Substitutions in a nanobody against a Pseudomonas aeruginosa hydroxylase

The target is the aKG-HExxH-type peptide beta-hydroxylase of Pseudomonas aeruginosa, possibly one domain of it: METAWPELHAQIEECVRIFGYLPDAAFRSCSAARYSGIVYLGNMDESLLDLEESIVHETGHQVLYQLGEMTRLTLPQTPLEANYVLPWSGSRRDLFGFLHAHYIYALLVKYYWRRANLDGREAAECRGRALLILSGCLKATPMLQGDANLTEQGRIIVERLAEELAELDGEIRGRVRHEREKANAEATG

The starting nanobody and first parent, numbered sequentially like the target: QVKLEESGGGLVQAGGSLRLSCAASGSTSGIFYMGWFRQAPGKEREFVADIDLVNDDPYYADSVKGRFTIYRDNYKNTVYLQMNSLKPEDTAVYYCNAFLAIGLKDYWGQGTQVTVSS

Predicted complex (target, then binder):
Amino acid sequence: METAWPELHAQIEECVRIFGYLPDAAFRSCSAARYSGIVYLGNMDESLLDLEESIVHETGHQVLYQLGEMTRLTLPQTPLEANYVLPWSGSRRDLFGFLHAHYIYALLVKYYWRRANLDGREAAECRGRALLILSGCLKATPMLQGDANLTEQGRIIVERLAEELAELDGEIRGRVRHEREKANAEATG
Amino acid sequence: QVKLEESGGGLVQAGGSLRLSCAASGSTSGIFYMGWFRQAPGKEREFVADIDLVNDDPYYADSVKGRFTIYRDNYKNTVYLQMNSLKPEDTAVYYCNAFLAIGLKDYWGQGTQVTVSS
């Protein structure tokens, strides 16, 4: 984690004060706004990559909860109805939950792509995870860009993420396709 | 396991058109890309086009851009390649391909011959 993304590792150390472990739960790791800076890890984290994903995912929640204490990302009149369908899971969320998920998954694309570029034994799995998560982020982006219930700060975050995701799209999808083309051309020789 | 069945190949004169189809069956829920590669005699297999099944986002090799169009049906298990303005250089066996992002695995059809005469 630190080798792949030193800045994120430093942010985890600043934002996460306590790791709790819940060994009997049949659930993945979670965070709660009421207990800011507390990350719970579950016994469903079965691999090193799954653990790294859980830590990055819960750190994203902590960052957004702390940001939400300082500024609003959605307008007060925002409907609480779960009208957004997450591209990654199909679960339904309100606007804030959808923005929250989008931010976290964009963070995971960046992490997995950095992890893949270390060319370790997990590099192929990291490329696959980055590609899948990226595709969901690209689908979510226009759903958020058009939403009238974002504040100015909410729009700034969405537009910054859109720019970053477009750059990652050029790198990730382009490299995966290029590697496929070379491998399949050589396999027929 | 994924099984791919191509159809639509054949003989056509230069400037003509053909439409290839590929139907996927079996364990199709993990397929990320579907598309085509081609192989001419004495040459390496080369990428032609694919479509991402999440965003319906097509991608083409430079040699076919503007002449070929890839798309899929409403059921999302069949992909089509519309080939227009065909050239003798397009003569090849066309293989349907399905790509799974998890595991970086490719599945292949048996191939369909496309022959473009002068």

All structures and outcomes here come from computation, and none from an assay.

Problem. Nanobody Asp106, in CDR3, forms a salt bridge with target Arg180. What does Asp106Gln do?

Solution. It is predicted to impair binding, and the parent stays. The variant cannot be placed reliably, but neutral glutamine probably gives up a useful charge pair.

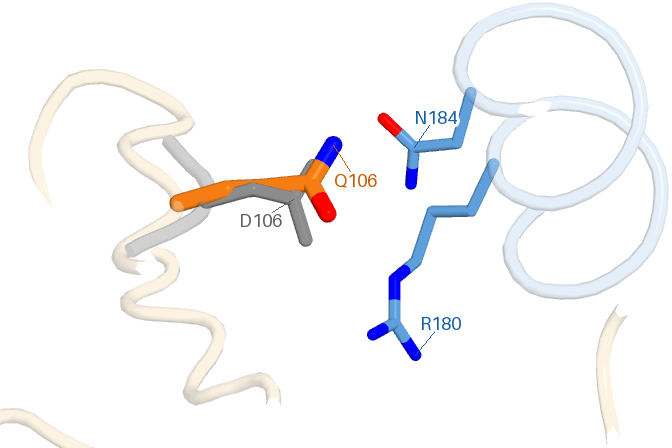
Asp106Gln, overlaid on the parent's pose, near target Arg180 and Asn184, with the old side chain gray, the new one orange and target residues blue. The close-ups each come from a single predicted structure, whose polar contacts are dashed; the description keeps to bonds found in a majority of the models.

Problem. CDR3 Phe99 rests against target Val176 and Arg180. How does Phe99Tyr fare?

Solution. The modelled interaction gets much weaker, so Phe99 is kept. No dependable pose emerges, though the added hydroxyl may lack room or a polar partner.

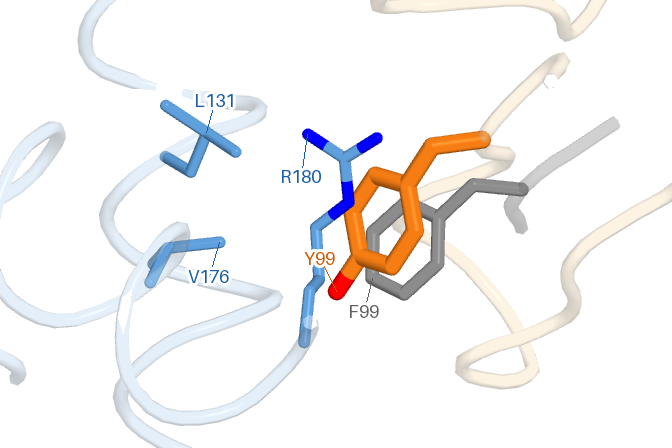
Phe99Tyr beside target Leu131, Val176 and Arg180.

Problem. In CDR2, Asn55 hydrogen-bonds to the backbone of target Ser135, and Tyr59 lies against target Arg177. What follows from Asn55Thr + Tyr59Val?

Solution. The pair is expected to reduce affinity and is dropped. Its pose is uncertain. Valine may be too short to replace the ring along the arginine, but Thr55 could also be responsible.

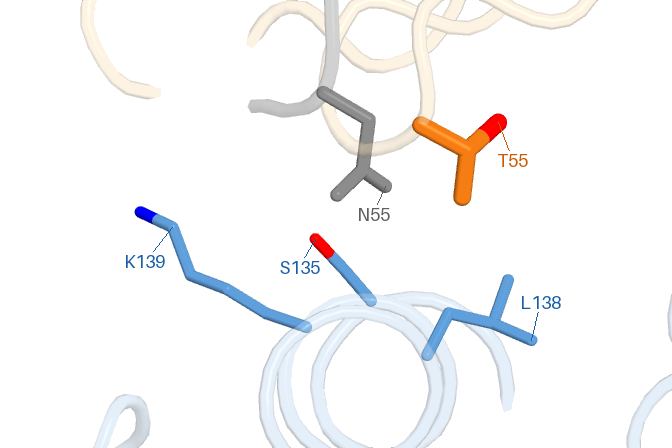
Asn55Thr near target Ser135, Leu138 and Lys139.

Problem. CDR2 Asp50 forms salt bridges with target Arg177 and Arg180, while CDR3 Ala101 touches target Leu132. What is the effect of Asp50Glu + Ala101Gly?

Solution. This design is predicted to be harmful, and the parent stands. With no trustworthy pose, two explanations remain: longer glutamate may misplace the charge, or glycine may lose a nonpolar contact and loosen the loop.

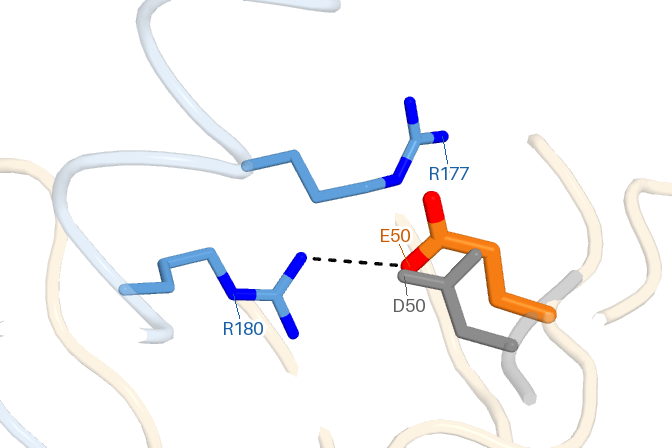
Asp50Glu with target Arg177 and Arg180.

Problem. Nanobody Asp50 pairs with target Arg177 and Arg180, and nanobody Phe99 meets target Val176 and Arg180. What about Asp50Thr + Phe99Tyr?

Solution. Predicted binding is greatly impaired, and neither is kept. The placement is unresolved. Phe99Tyr alone causes a large loss, so this design says little about removing the charge at 50.

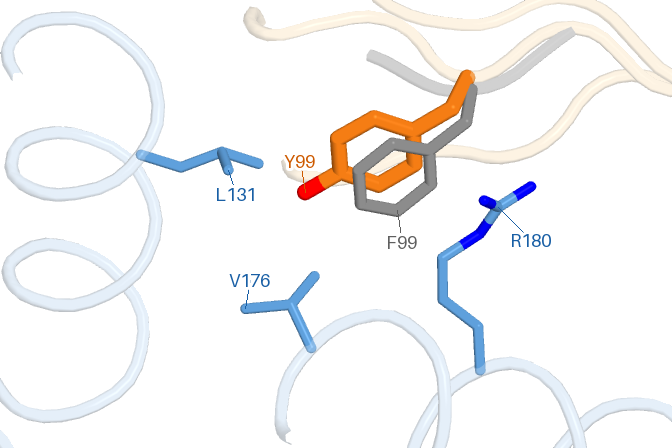
Phe99Tyr, overlaid on the parent's pose, among target Leu131, Val176 and Arg180.

Problem. Nanobody Tyr59 contacts target Arg177, and CDR3 Leu104 contacts target Ala124. How does Tyr59Val + Leu104Arg compare with the parent?

Solution. Expected affinity falls sharply, and the pair is discarded. No reliable pose is found. The loss exceeds that of the earlier Tyr59Val design, hinting that arginine suits the nonpolar contact at 104 poorly, although it is not tested alone.

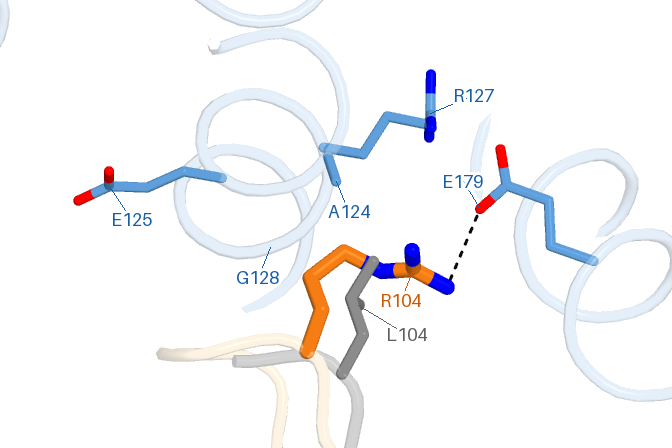
Leu104Arg near target Ala124, Glu125, Arg127, Gly128 and Glu179.

Problem. CDR1 Phe32 sits against target Leu131, Leu132 and Ser135, and CDR2 Asp57 forms a salt bridge with target Arg173. What does Phe32Tyr + Asp57Ile do?

Solution. The modelled interaction gets weaker, leaving the parent in place. The geometry is uncertain. A hydroxyl may be unwelcome beside the leucines, or isoleucine may suit the charged surroundings of 57 poorly.

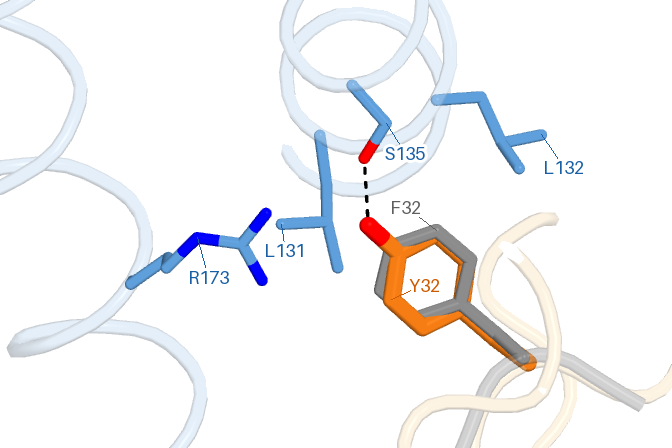
Phe32Tyr with target Leu131, Leu132, Ser135 and Arg173.

Problem. CDR1 Tyr33 leans on target Arg177, and nanobody Asp106 pairs with target Arg180. What happens with Tyr33Lys + Asp106Gln?

Solution. The combination is predicted to be very harmful and is set aside. It has no dependable pose. Since Asp106Gln alone costs less, Lys33 probably adds to the loss, by removing a ring and bringing positive charge toward the target's arginines.

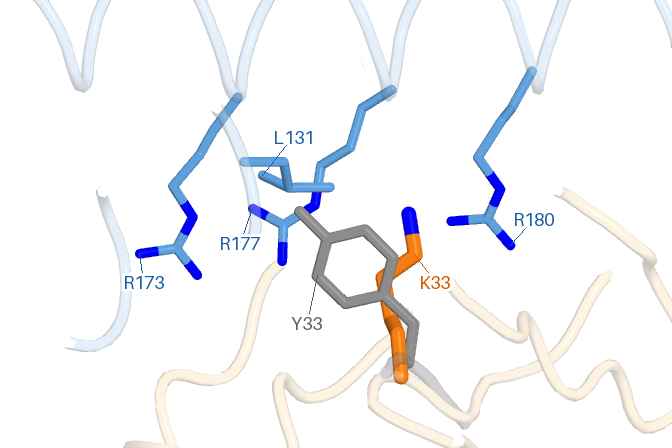
Tyr33Lys, overlaid on the parent's pose, near target Leu131, Arg173, Arg177 and Arg180.

Problem. CDR2 Val54 touches target Ser135, and CDR3 Leu104 touches target Ala124. What comes of Val54Ile + Leu104Met?

Solution. The modelled interaction gets much stronger, and this design becomes the parent. Ile54 still meets Ser135, while Met104 reaches target Gly128 and Val176 as well as Ala124. Flexible, unbranched methionine may fit better between these small helical residues, though neither substitution is isolated. Elsewhere, nanobody Tyr33 gains a hydrogen bond to target Arg173, nanobody Ile102 gains contact with target Arg129, and nanobody Asp57 loses its salt bridge to Arg173.

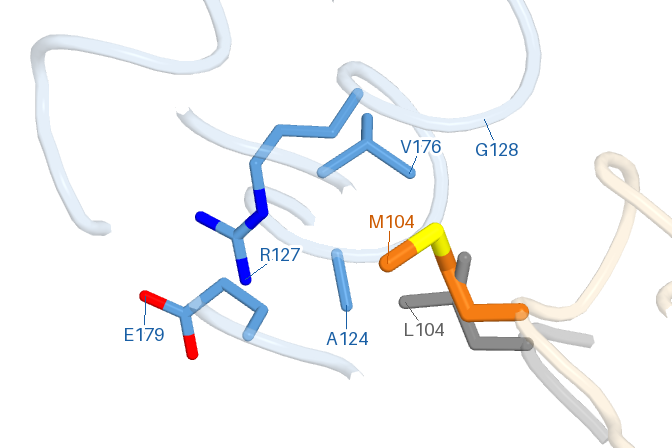
Leu104Met among target Ala124, Arg127, Gly128, Val176 and Glu179.

Problem. Nanobody Phe32 covers target Leu131, Leu132 and Ser135. Its neighbour Tyr33 now hydrogen-bonds to target Arg173 and Arg177 and lies along the latter. How does Phe32Trp + Tyr33Glu fare?

Solution. It is expected to reduce affinity greatly, so both original rings stay. The variant cannot be positioned with confidence. Tryptophan may be too bulky, and glutamate, despite its complementary charge, may not replace tyrosine's flat surface.

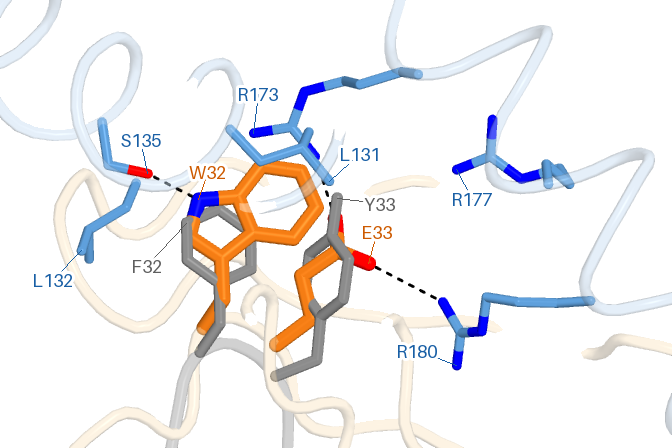
Phe32Trp + Tyr33Glu with target Leu131, Leu132, Ser135, Arg173, Arg177 and Arg180.

Problem. Nanobody Asp50 still bridges target Arg177 and Arg180. What does Asp50Tyr do by itself?

Solution. A large loss of binding is predicted, and Asp50 remains. The pose is unsettled, but tyrosine removes the charge and adds bulk. Together with the earlier substitutions here, this suggests that the site prefers a short acid.

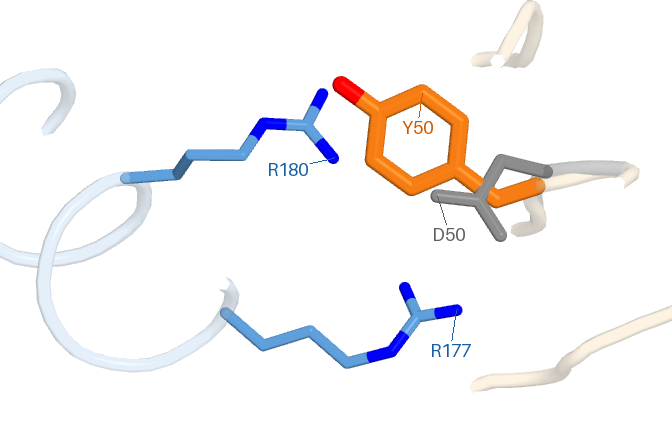
Asp50Tyr, overlaid on the parent's pose, beside target Arg177 and Arg180.

Problem. Nanobody Ile54 contacts target Ser135, and nanobody Phe99 contacts target Val176 and Arg180. What is the result of Ile54Val + Phe99Thr?

Solution. The modelled interaction gets far weaker, and the parent is retained. No reliable placement emerges. The starting design accommodates Val54, so losing the ring at 99 is the likelier cause, but the reversal at 54 may contribute.

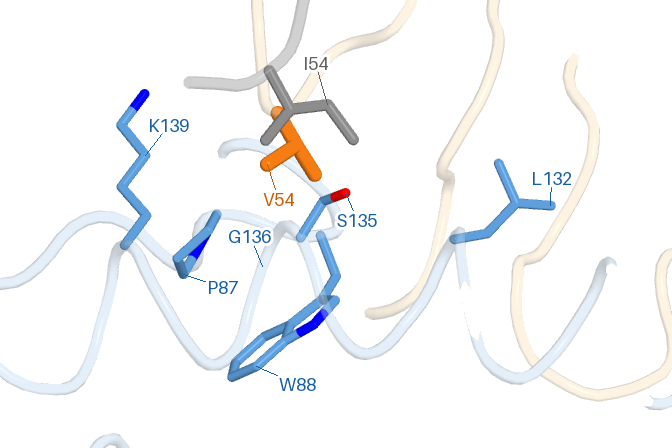
Ile54Val near target Trp88, Leu132, Ser135, Gly136 and Lys139.

Problem. CDR3 Ile102 lies against target Arg129 and Leu132. What does Ile102Arg do?

Solution. It is predicted to improve binding and is carried forward. Arg102 keeps the Leu132 contact and forms a salt bridge with target Glu125, despite the like charge of nearby Arg129. Its long chain probably preserves nonpolar contact while its tip reaches the acid. Nanobody Asp52 and Asn55 also gain hydrogen bonds to target Ser135.

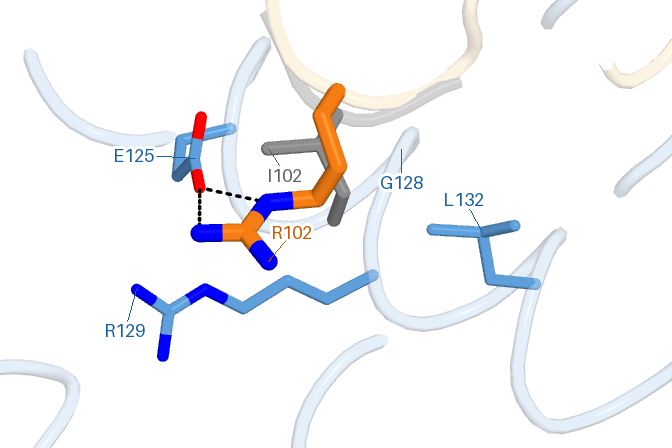
Ile102Arg with target Glu125, Gly128, Arg129 and Leu132.

Problem. In CDR2, Asn55 hydrogen-bonds to target Ser135 and touches target Lys139, while Asp57 has no lasting contact. What follows from Asn55Ile + Asp57Arg?

Solution. The pair is expected to enhance affinity and becomes the parent. Ile55 gives up the hydrogen bond and nestles against target Leu138 and Lys139, and nanobody Ile54 also reaches Lys139. Arg57 forms a salt bridge with target Asp169, though it lies near positive target Arg173. The nonpolar contact, the new charge pair or both could explain the gain.

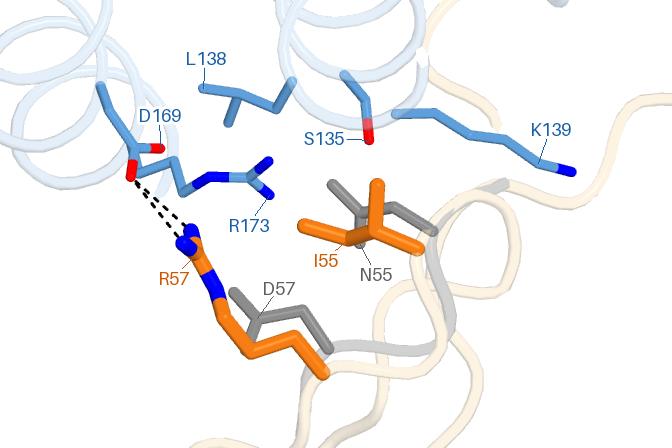
Asn55Ile + Asp57Arg with target Ser135, Leu138, Lys139, Asp169 and Arg173.

Problem. Nanobody Tyr33 hydrogen-bonds to target Arg173, and nanobody Asp50 pairs with target Arg177. How does Tyr33Asn + Asp50Gly fare?

Solution. Predicted binding is severely impaired, so the parent stays. The pose is uncertain, but shortening both side chains probably leaves these arginines without important partners.

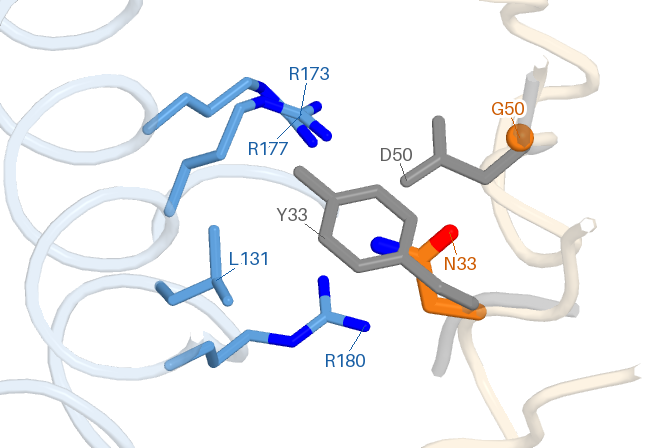
Tyr33Asn + Asp50Gly, overlaid on the parent's pose, near target Leu131, Arg173, Arg177 and Arg180.

The best design carries Val54Ile + Asn55Ile + Asp57Arg + Ile102Arg + Leu104Met. It has a confidently modelled interface and is predicted to bind far more strongly than the start: QVKLEESGGGLVQAGGSLRLSCAASGSTSGIFYMGWFRQAPGKEREFVADIDLIIDRPYYADSVKGRFTIYRDNYKNTVYLQMNSLKPEDTAVYYCNAFLARGMKDYWGQGTQVTVSS

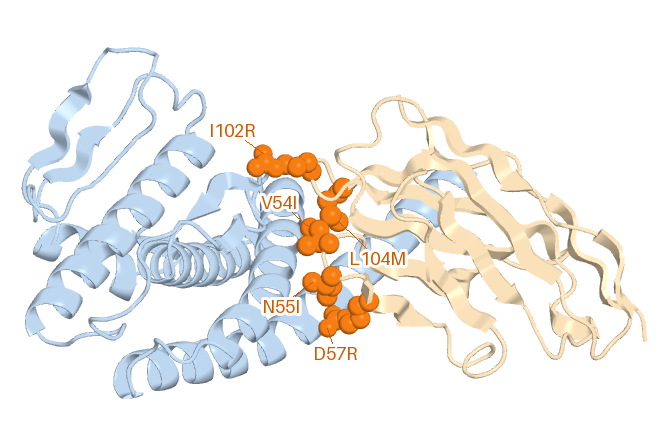
The whole final complex, with the target pale blue, the nanobody pale orange and side chains that differ from the start as orange spheres.

Against the target's helical Arg173, Arg177 and Arg180, the predictions favor keeping the nanobody's acids and polar partners. Asp52 and Tyr33 engage Arg173, Asp50 and Tyr59 meet Arg177, and Asp106 and Asn97 meet Arg180. Single substitutions support Asp50, Asp106 and the unmodified ring of Phe99 against target Val176 and Arg180. Asp52 and Asn97 are never varied.

On the neighbouring surface, the predictions favor fitted nonpolar side chains: Phe32 on target Leu131 and Leu132, Ile54 and Ile55 along target Ser135, Leu138 and Lys139, and Met104 among target Ala124, Gly128 and Val176. This evidence comes from paired substitutions. Arginine is favored at nanobody 57 and 102, within reach of target acids, although the bridge from Arg102 to Glu125 is not retained in the final model.

The predictions argue against neutralizing Asp106, placing a bulky neutral residue at 50 or adding a hydroxyl at 99. More tentatively, they discourage enlarging Phe32, replacing the rings at 33 and 59, or putting a positive charge at 104.